# Shaping a minibinder for a MAP kinase

The target is an animal mitogen-activated protein kinase, a member of a family of enzymes that relay cellular signals by phosphorylation.

Target sequence: MTSFYKVEVNKTVWEVPVRYQQLSAVGSGAYGQVCSAVDSQTKKKVAIKKLARPFQTAVHAKRTYRELKLLKHMRHENVIGLLDVFYPRHDNSQIYLVTHLMGADLNNIIRTQRLTDDHVQFLVYQILRGLKYIHSAGIIHRDLKPSNIAVNEDCELKILDFGLARPTETEMTGYVATRWYRAPEIMLNWMHYNQTVDIWSVGCIMAELMTGKTLFPGTDHIHQLNLIMEILGTPNEEFMNRITSESARNYIKSLPPMHKKDLFQYFYGANPKAVDLLSLMLEIDSEKRITAEQALAHPYLAAYSDPNDEPTSAPFDQSEETINYPVEQWRELVLEEVNSFVYVPMPNEESRE

Starting binder, 81 residues: MSSFFEFLLDDDDDSFDDEFVETAFEVFSLYAGMSEEEFEKLISQFNNNKKKVLKYIRKKHGPELIWKLYRKLKRRRERRR

Computed backbone of the complex, before any changes:
């Protein structure tokens, strides 16, 4: 049996396997608390997340289940994966998730460095490579933004923090990064999103990598839409007819007509291939927006593109997510997923022996 | 240290094998314009120490070149399995 020990970090008791040493607080929030640690078996740093009340309600338990199943499914170089998951032997009310400890996030990189075009190519390529995998599994991230993308000192990139729950109205209010990368159809409360909501976010991130500035830094929902339309123009009648919210449609109709700017002029001095790819991502009409797979084949990314090394995923089973079980049944499902976990190293971690 | 550095170092061996040498020369020649003579001098300069060579290359040519070597070597090993 794995031996556990107790340690206090920020007035919270952590009970973890002895393999994890030197716990140090790195963050906290509504999701729980995160410590860095050293994995004595691999000698590598890891992040350990202690979930906040994972079984307090059926809603909490279902969310715990989804997060765990998602992390267990992810097996890709550009997507965060699960290294370990455990609960203390006599306390199955606490769930701990172990992942690689990531270095800087992309927000930190943008704020501290001027990126060359080659750096932008490499970073955008890796985001899209990870996104192709995510989308092939039938998953939409929904919350891509620079703070959800980790980059280490060798520019190795991983997508984090899959959008497990829709942010509240309060969290989406004001001058906040949680909204700046959201596709217009999400802000217009469309009932059906396709996977290209994530491509819009990549477009916003790419523009920020190129310029160092947030592309659409709205102070509220309305200002955000205005900023988008000032660059991309007011939508045509075909797009307007697909908007189901009458109040949203009436607001857009109240705006003076605006024409799409020449993005090559707007991003003057940038690589023309970068601007071309960006224009395909920042398409207001989601049905016309480029996919991750198509974007990986774009000439801007030719130095990195390799269709034979851009793997896809098996479908992710989300069938139980439409069912409303009692808390205890969700708990049983979570514990089954914890107890069945077996770490399988990535190919880049395997010994040649 | 990154996962692709660790893959290239094979964890328990700082020496070169033939597959690594062949792949590294192909990548450095193609993407950094390195001649065979320059490559041989590089290897000799660091006493055939793979880790020191890779650190030098990362500093001089950037992590992108290291990633290109990693990807090519990974794909070659996958095809041979």

The target's site combines an aromatic patch (F122, Y125, Y304), acidic stretches (E153 to E156, D306 to D309) and the C-terminal tail (N348, R352). The binder meets it mainly through helices 1 and 5. Structures here are predicted, and every binding outcome is computed from them, not measured. Each round mutates the parent, the best design so far.

## Helix 1 and the target's acidic edge

Round 1 introduces S2D/F4Y/E19L/E78R, and predicted affinity falls. In the parent, binder S2 hydrogen-bonds to target D154 and binder F4 rests against target E156, while E19 and E78 make little or no contact. The variant cannot be placed reliably. An aspartate beside D154 may be repelled, but no mutation is tested separately.

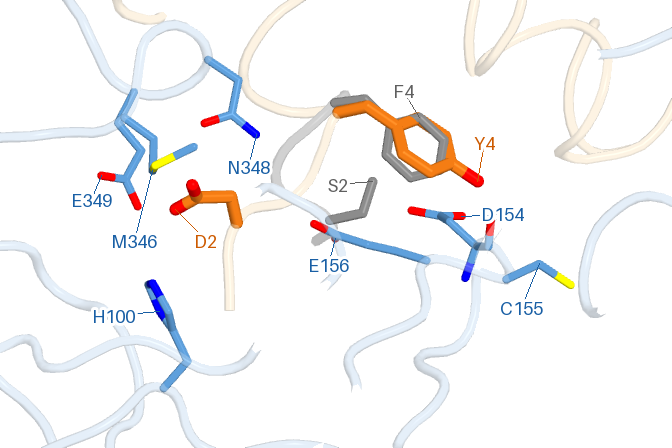
S2D and F4Y overlaid on the parent's pose near target D154, C155 and E156, with old side chains gray, new ones orange and target residues blue. Only one of the repeated predictions is pictured each time, with dashes for its possible hydrogen bonds; some don't hold up in repeat predictions, and the text doesn't count them.

With F4W alone, round 2 raises predicted affinity. The phenylalanine in helix 1 packed only against target E156, whereas tryptophan also reaches F122, D154 and C155. Its larger ring probably covers this surface more fully. Binder M1 gains a backbone hydrogen bond to target E153, although binder D10 and E64 lose their links to target R352 and H119, respectively. F4W enters the parent.

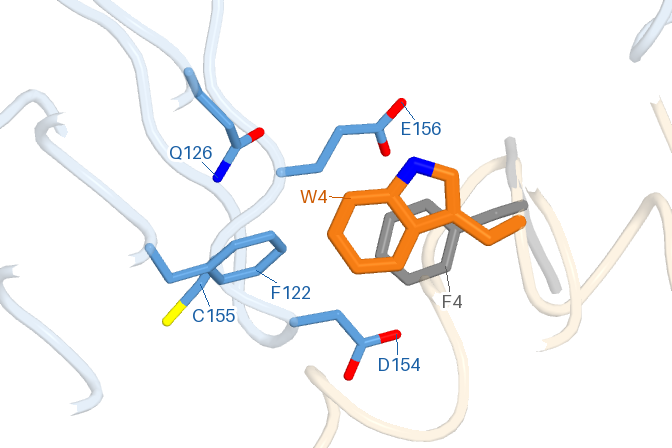
F4W beside target F122, D154, C155 and E156.

Round 3 tries S3Y/E6R in the same helix, and predicted affinity falls sharply. Binder S3 was hydrogen-bonded to target E156 and N348, and binder E6 formed a salt bridge with target K44. No dependable pose remains. Tyrosine may be too bulky for the serine's place, though the charge reversal could also contribute.

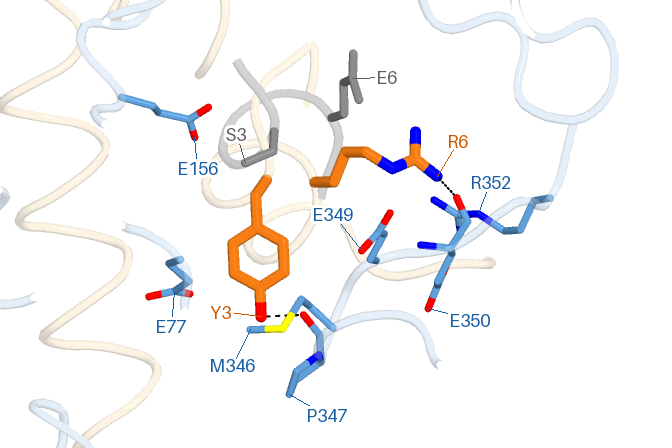
S3Y and E6R with target E77, E156 and R352.

## Charged contacts at both ends of the binder

Round 4 makes one mutation in helix 5, K74R, and predicted affinity drops steeply. The lysine bridged target E77 and D309, close to the positive target R129. Arginine keeps the charge, yet the binding pose becomes uncertain, and the contacts do not say why.

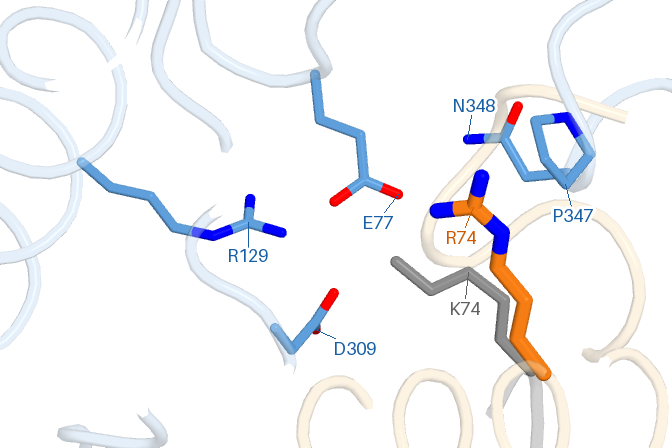
K74R overlaid on the parent's pose among target E77, R129 and D309.

Predicted affinity falls with W4H/E6D in round 5. Histidine hydrogen-bonds to and packs against target E156, but gives up tryptophan's contacts with F122, D154 and C155. Binder D6 keeps the salt bridge to target K44 and adds one to R352. Elsewhere, binder M1 and K68 lose hydrogen bonds, and R75 stops packing on target D309. The new polar contacts apparently do not make up for these losses.

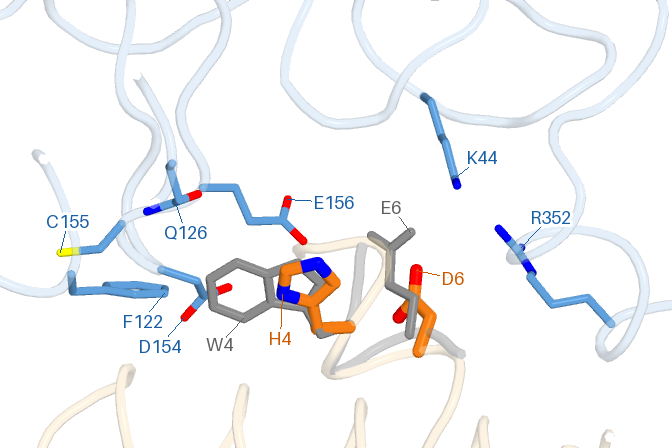
W4H and E6D with target K44, F122, E156 and R352.

R81K, at the binder's C terminus, lowers predicted affinity in round 6. The arginine formed a salt bridge with target E350, and the lysine variant has no trustworthy pose. Lysine's shorter reach might matter, but that is conjecture.

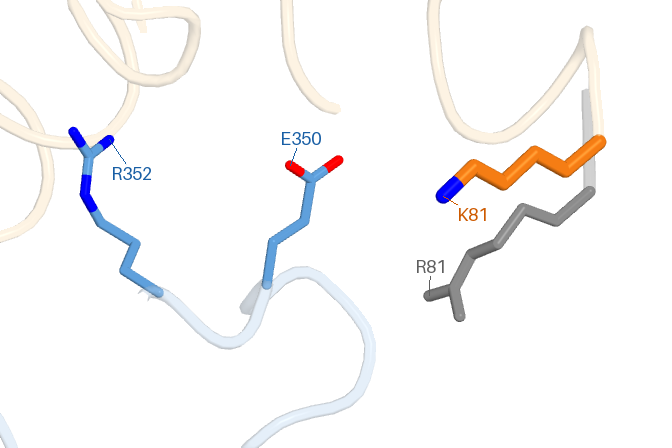
R81K near target E350 and R352.

Round 7 combines M1L/E6R/D10S/Y70I, and predicted affinity falls a long way. In the parent, binder M1 bonds to target E153, E6 pairs with target K44, and D10 has no stable partner. Binder Y70 both packs against and hydrogen-bonds to target E77 and N348. Isoleucine lacks its ring and hydroxyl, a plausible cost, but the variant yields no reliable pose to check.

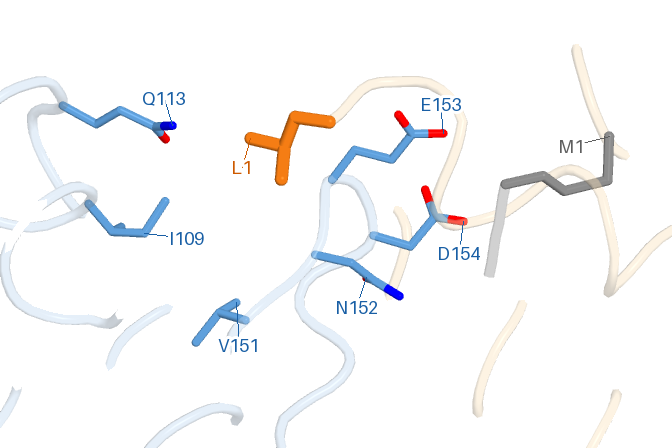
M1L overlaid on the parent's pose near target N152, E153 and D154.

In round 8, F5M/T23G/K51E/K74R makes predicted affinity rise. Binder position 5 only grazes target D154 before and after, and positions 23 and 51 have no lasting contact. R74 keeps the lysine's salt bridges to target E77 and D309. Binder E19 gains a salt bridge to target R352, while binder S3 and R75 lose hydrogen bonds to target N348 and N308, respectively.

K74R alone was costly, so its effect seems to depend on the accompanying mutations, perhaps through shifts in the binder's fold. All four are carried forward.

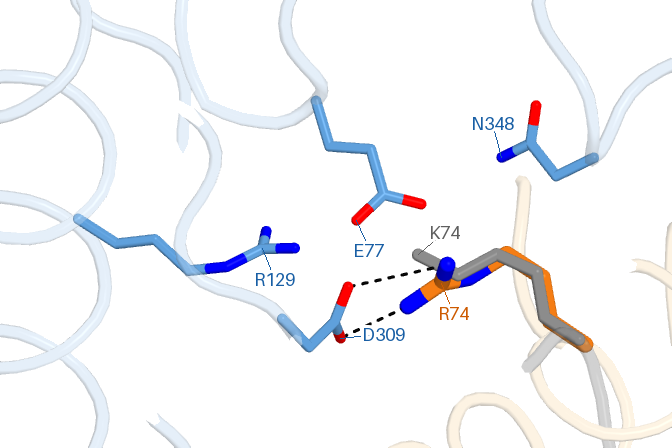
K74R with target E77, R129, D309 and N348.

## The aromatic patch and its surroundings

Round 9 pairs W4Q/E64Y, and predicted affinity plunges. Binder W4 lay against target F122, D154 and E156, and E64 in helix 5 against target F122 and Y304. The variant finds no convincing pose. Glutamine removes the broad ring and tyrosine may crowd the patch, so either could be responsible.

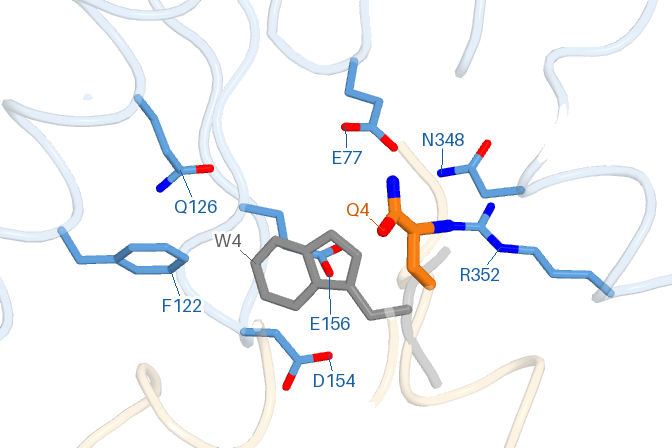
W4Q with target F122, D154 and E156.

Predicted affinity rises when round 10 brings in E6R/E36K. Binder position 6 trades its salt bridge with target K44 for packing against that residue, despite the like charges. Position 36, in helix 3, has no steady contact either way. Binder K50 loses its unfavorable proximity to target R352.

These contacts explain the gain poorly, but the K44 salt bridge appears dispensable in this parent, and the earlier losses cannot simply be blamed on E6R. Both mutations stay.

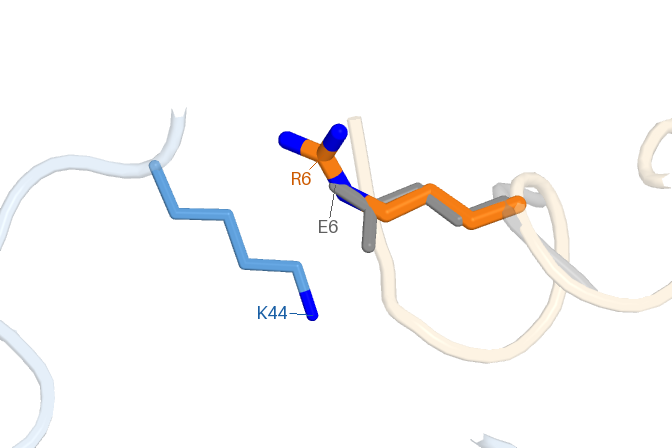
E6R beside target K44.

Round 11 changes helix 2 with Y31M, and predicted affinity falls. Neither side chain contacts the target consistently, so the interface offers no explanation. The tyrosine may support the binder's own fold.

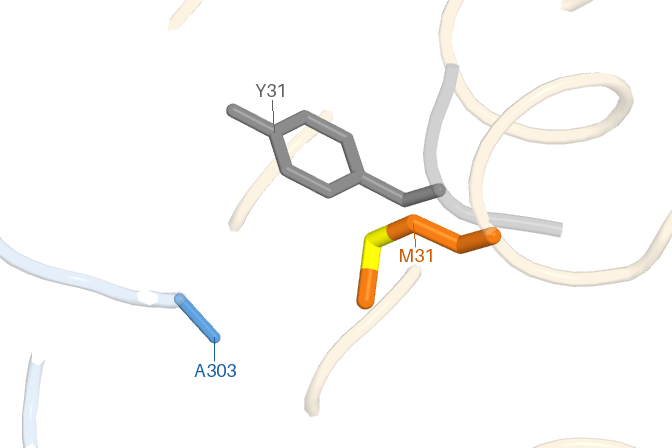
Y31M with target A303.

## Along helix 5

D17E/Y70F/R74G/R75K brings a large fall in predicted affinity in round 12, and no reliable pose emerges. Binder D17 had no steady contact. Y70F removes the hydroxyl that bonded with target E77 and N348, and R74G removes the bridges to target E77 and D309. R75K shortens a side chain that paired with target D306 and packed on N308 and D309. Disrupting this polar network is a likely cause, though the blame cannot be divided.

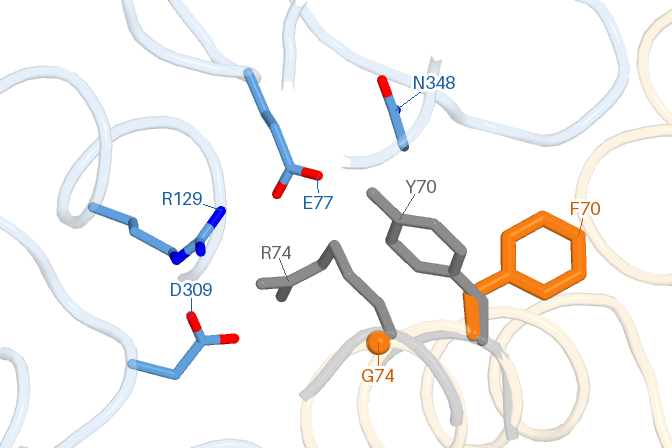
Y70F and R74G overlaid on the parent's pose near target E77, R129, D309 and N348.

Round 13 tests V53L/E64I, and predicted affinity rises. Binder position 53, in helix 4, makes no steady contact before or after. I64 keeps glutamate's packing on target F122 and Y304 and adds H119. A compact nonpolar side chain plausibly suits these rings better than an acid does, although V53L may contribute. Binder R58 gains a hydrogen bond to the backbone of target E153, and binder P63 leaves target C155. The parent takes both mutations.

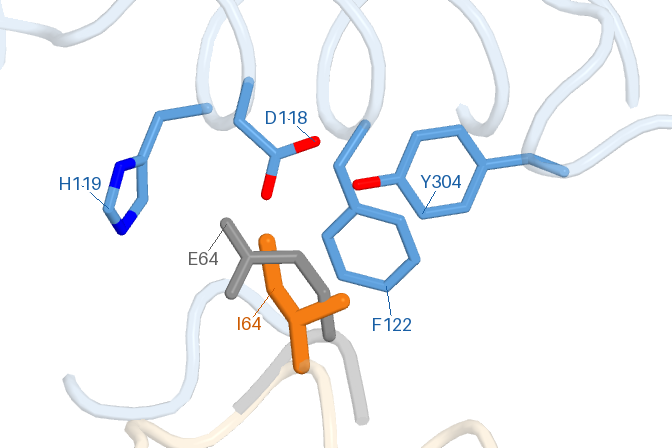
E64I among target D118, H119, F122 and Y304.

With K68E in round 14, predicted affinity falls heavily. The lysine hydrogen-bonded to the backbone of target A303 and packed on Y304, whereas glutamate hardly reaches either. Its carboxylate cannot donate that bond and may be unwelcome on this acidic surface. Neighboring binder W67 also loses its packing on target Y125 and Y304, and R58 its bond to target E153. Links gained by binder S3 and R81 do not compensate.

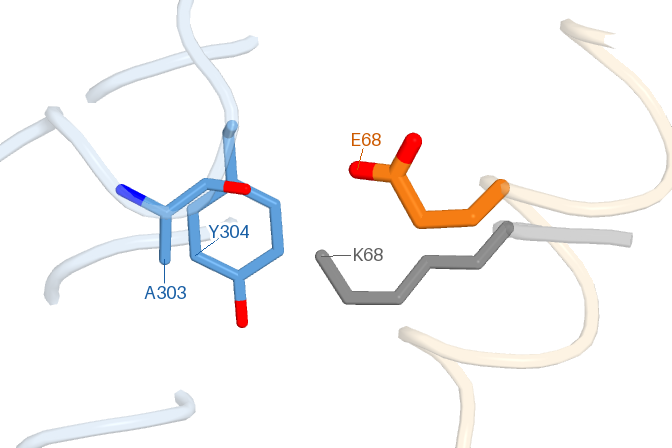
K68E beside target A303 and Y304.

## The interface as a whole

The best design comes from round 13 and carries F4W/F5M/E6R/T23G/E36K/K51E/V53L/E64I/K74R. Its interface is confidently modelled, and its predicted affinity is far above that of the starting binder.

Best design: MSSWMRFLLDDDDDSFDDEFVEGAFEVFSLYAGMSKEEFEKLISQFNNNKEKLLKYIRKKHGPILIWKLYRKLRRRRERRR

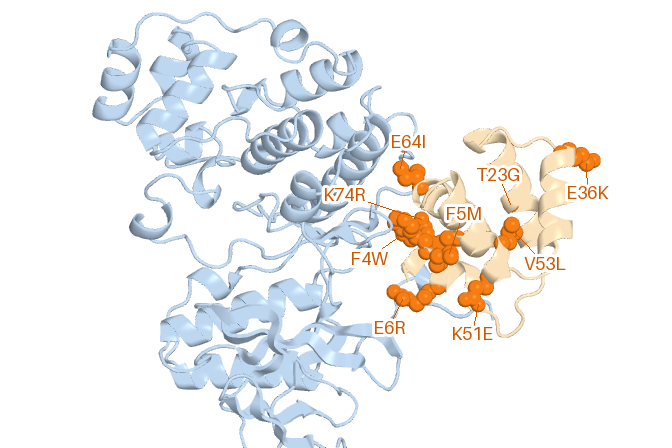
The final complex, with the target pale blue, the binder pale orange and side chains that differ from the start as orange spheres.

The predictions favor nonpolar cover over the target's aromatic patch. Tryptophan at binder position 4, the only gain isolated by a single mutation, spans target F122, D154 and E156. Binder I64 and W67 continue that cover across target F122 and Y304.

Around this core, they favor hydrogen-bond donors and positive charge. Binder K68 reaches the backbone of target A303, while R71, R74 and R75 engage target D309, with E77 and D306 as further partners. Small polar S2 and S3 meet target D154 and E156, and Y70 links target E77 and N348, although these binder positions were only mutated alongside others.

The predictions argue against an acid at binder position 68, a smaller side chain at position 4, and stripping polar groups from helix 5. Even conservative swaps such as R81K and K74R, or changes without steady target contact such as Y31M, can lower predicted affinity, so each needs judging in the parent that carries it.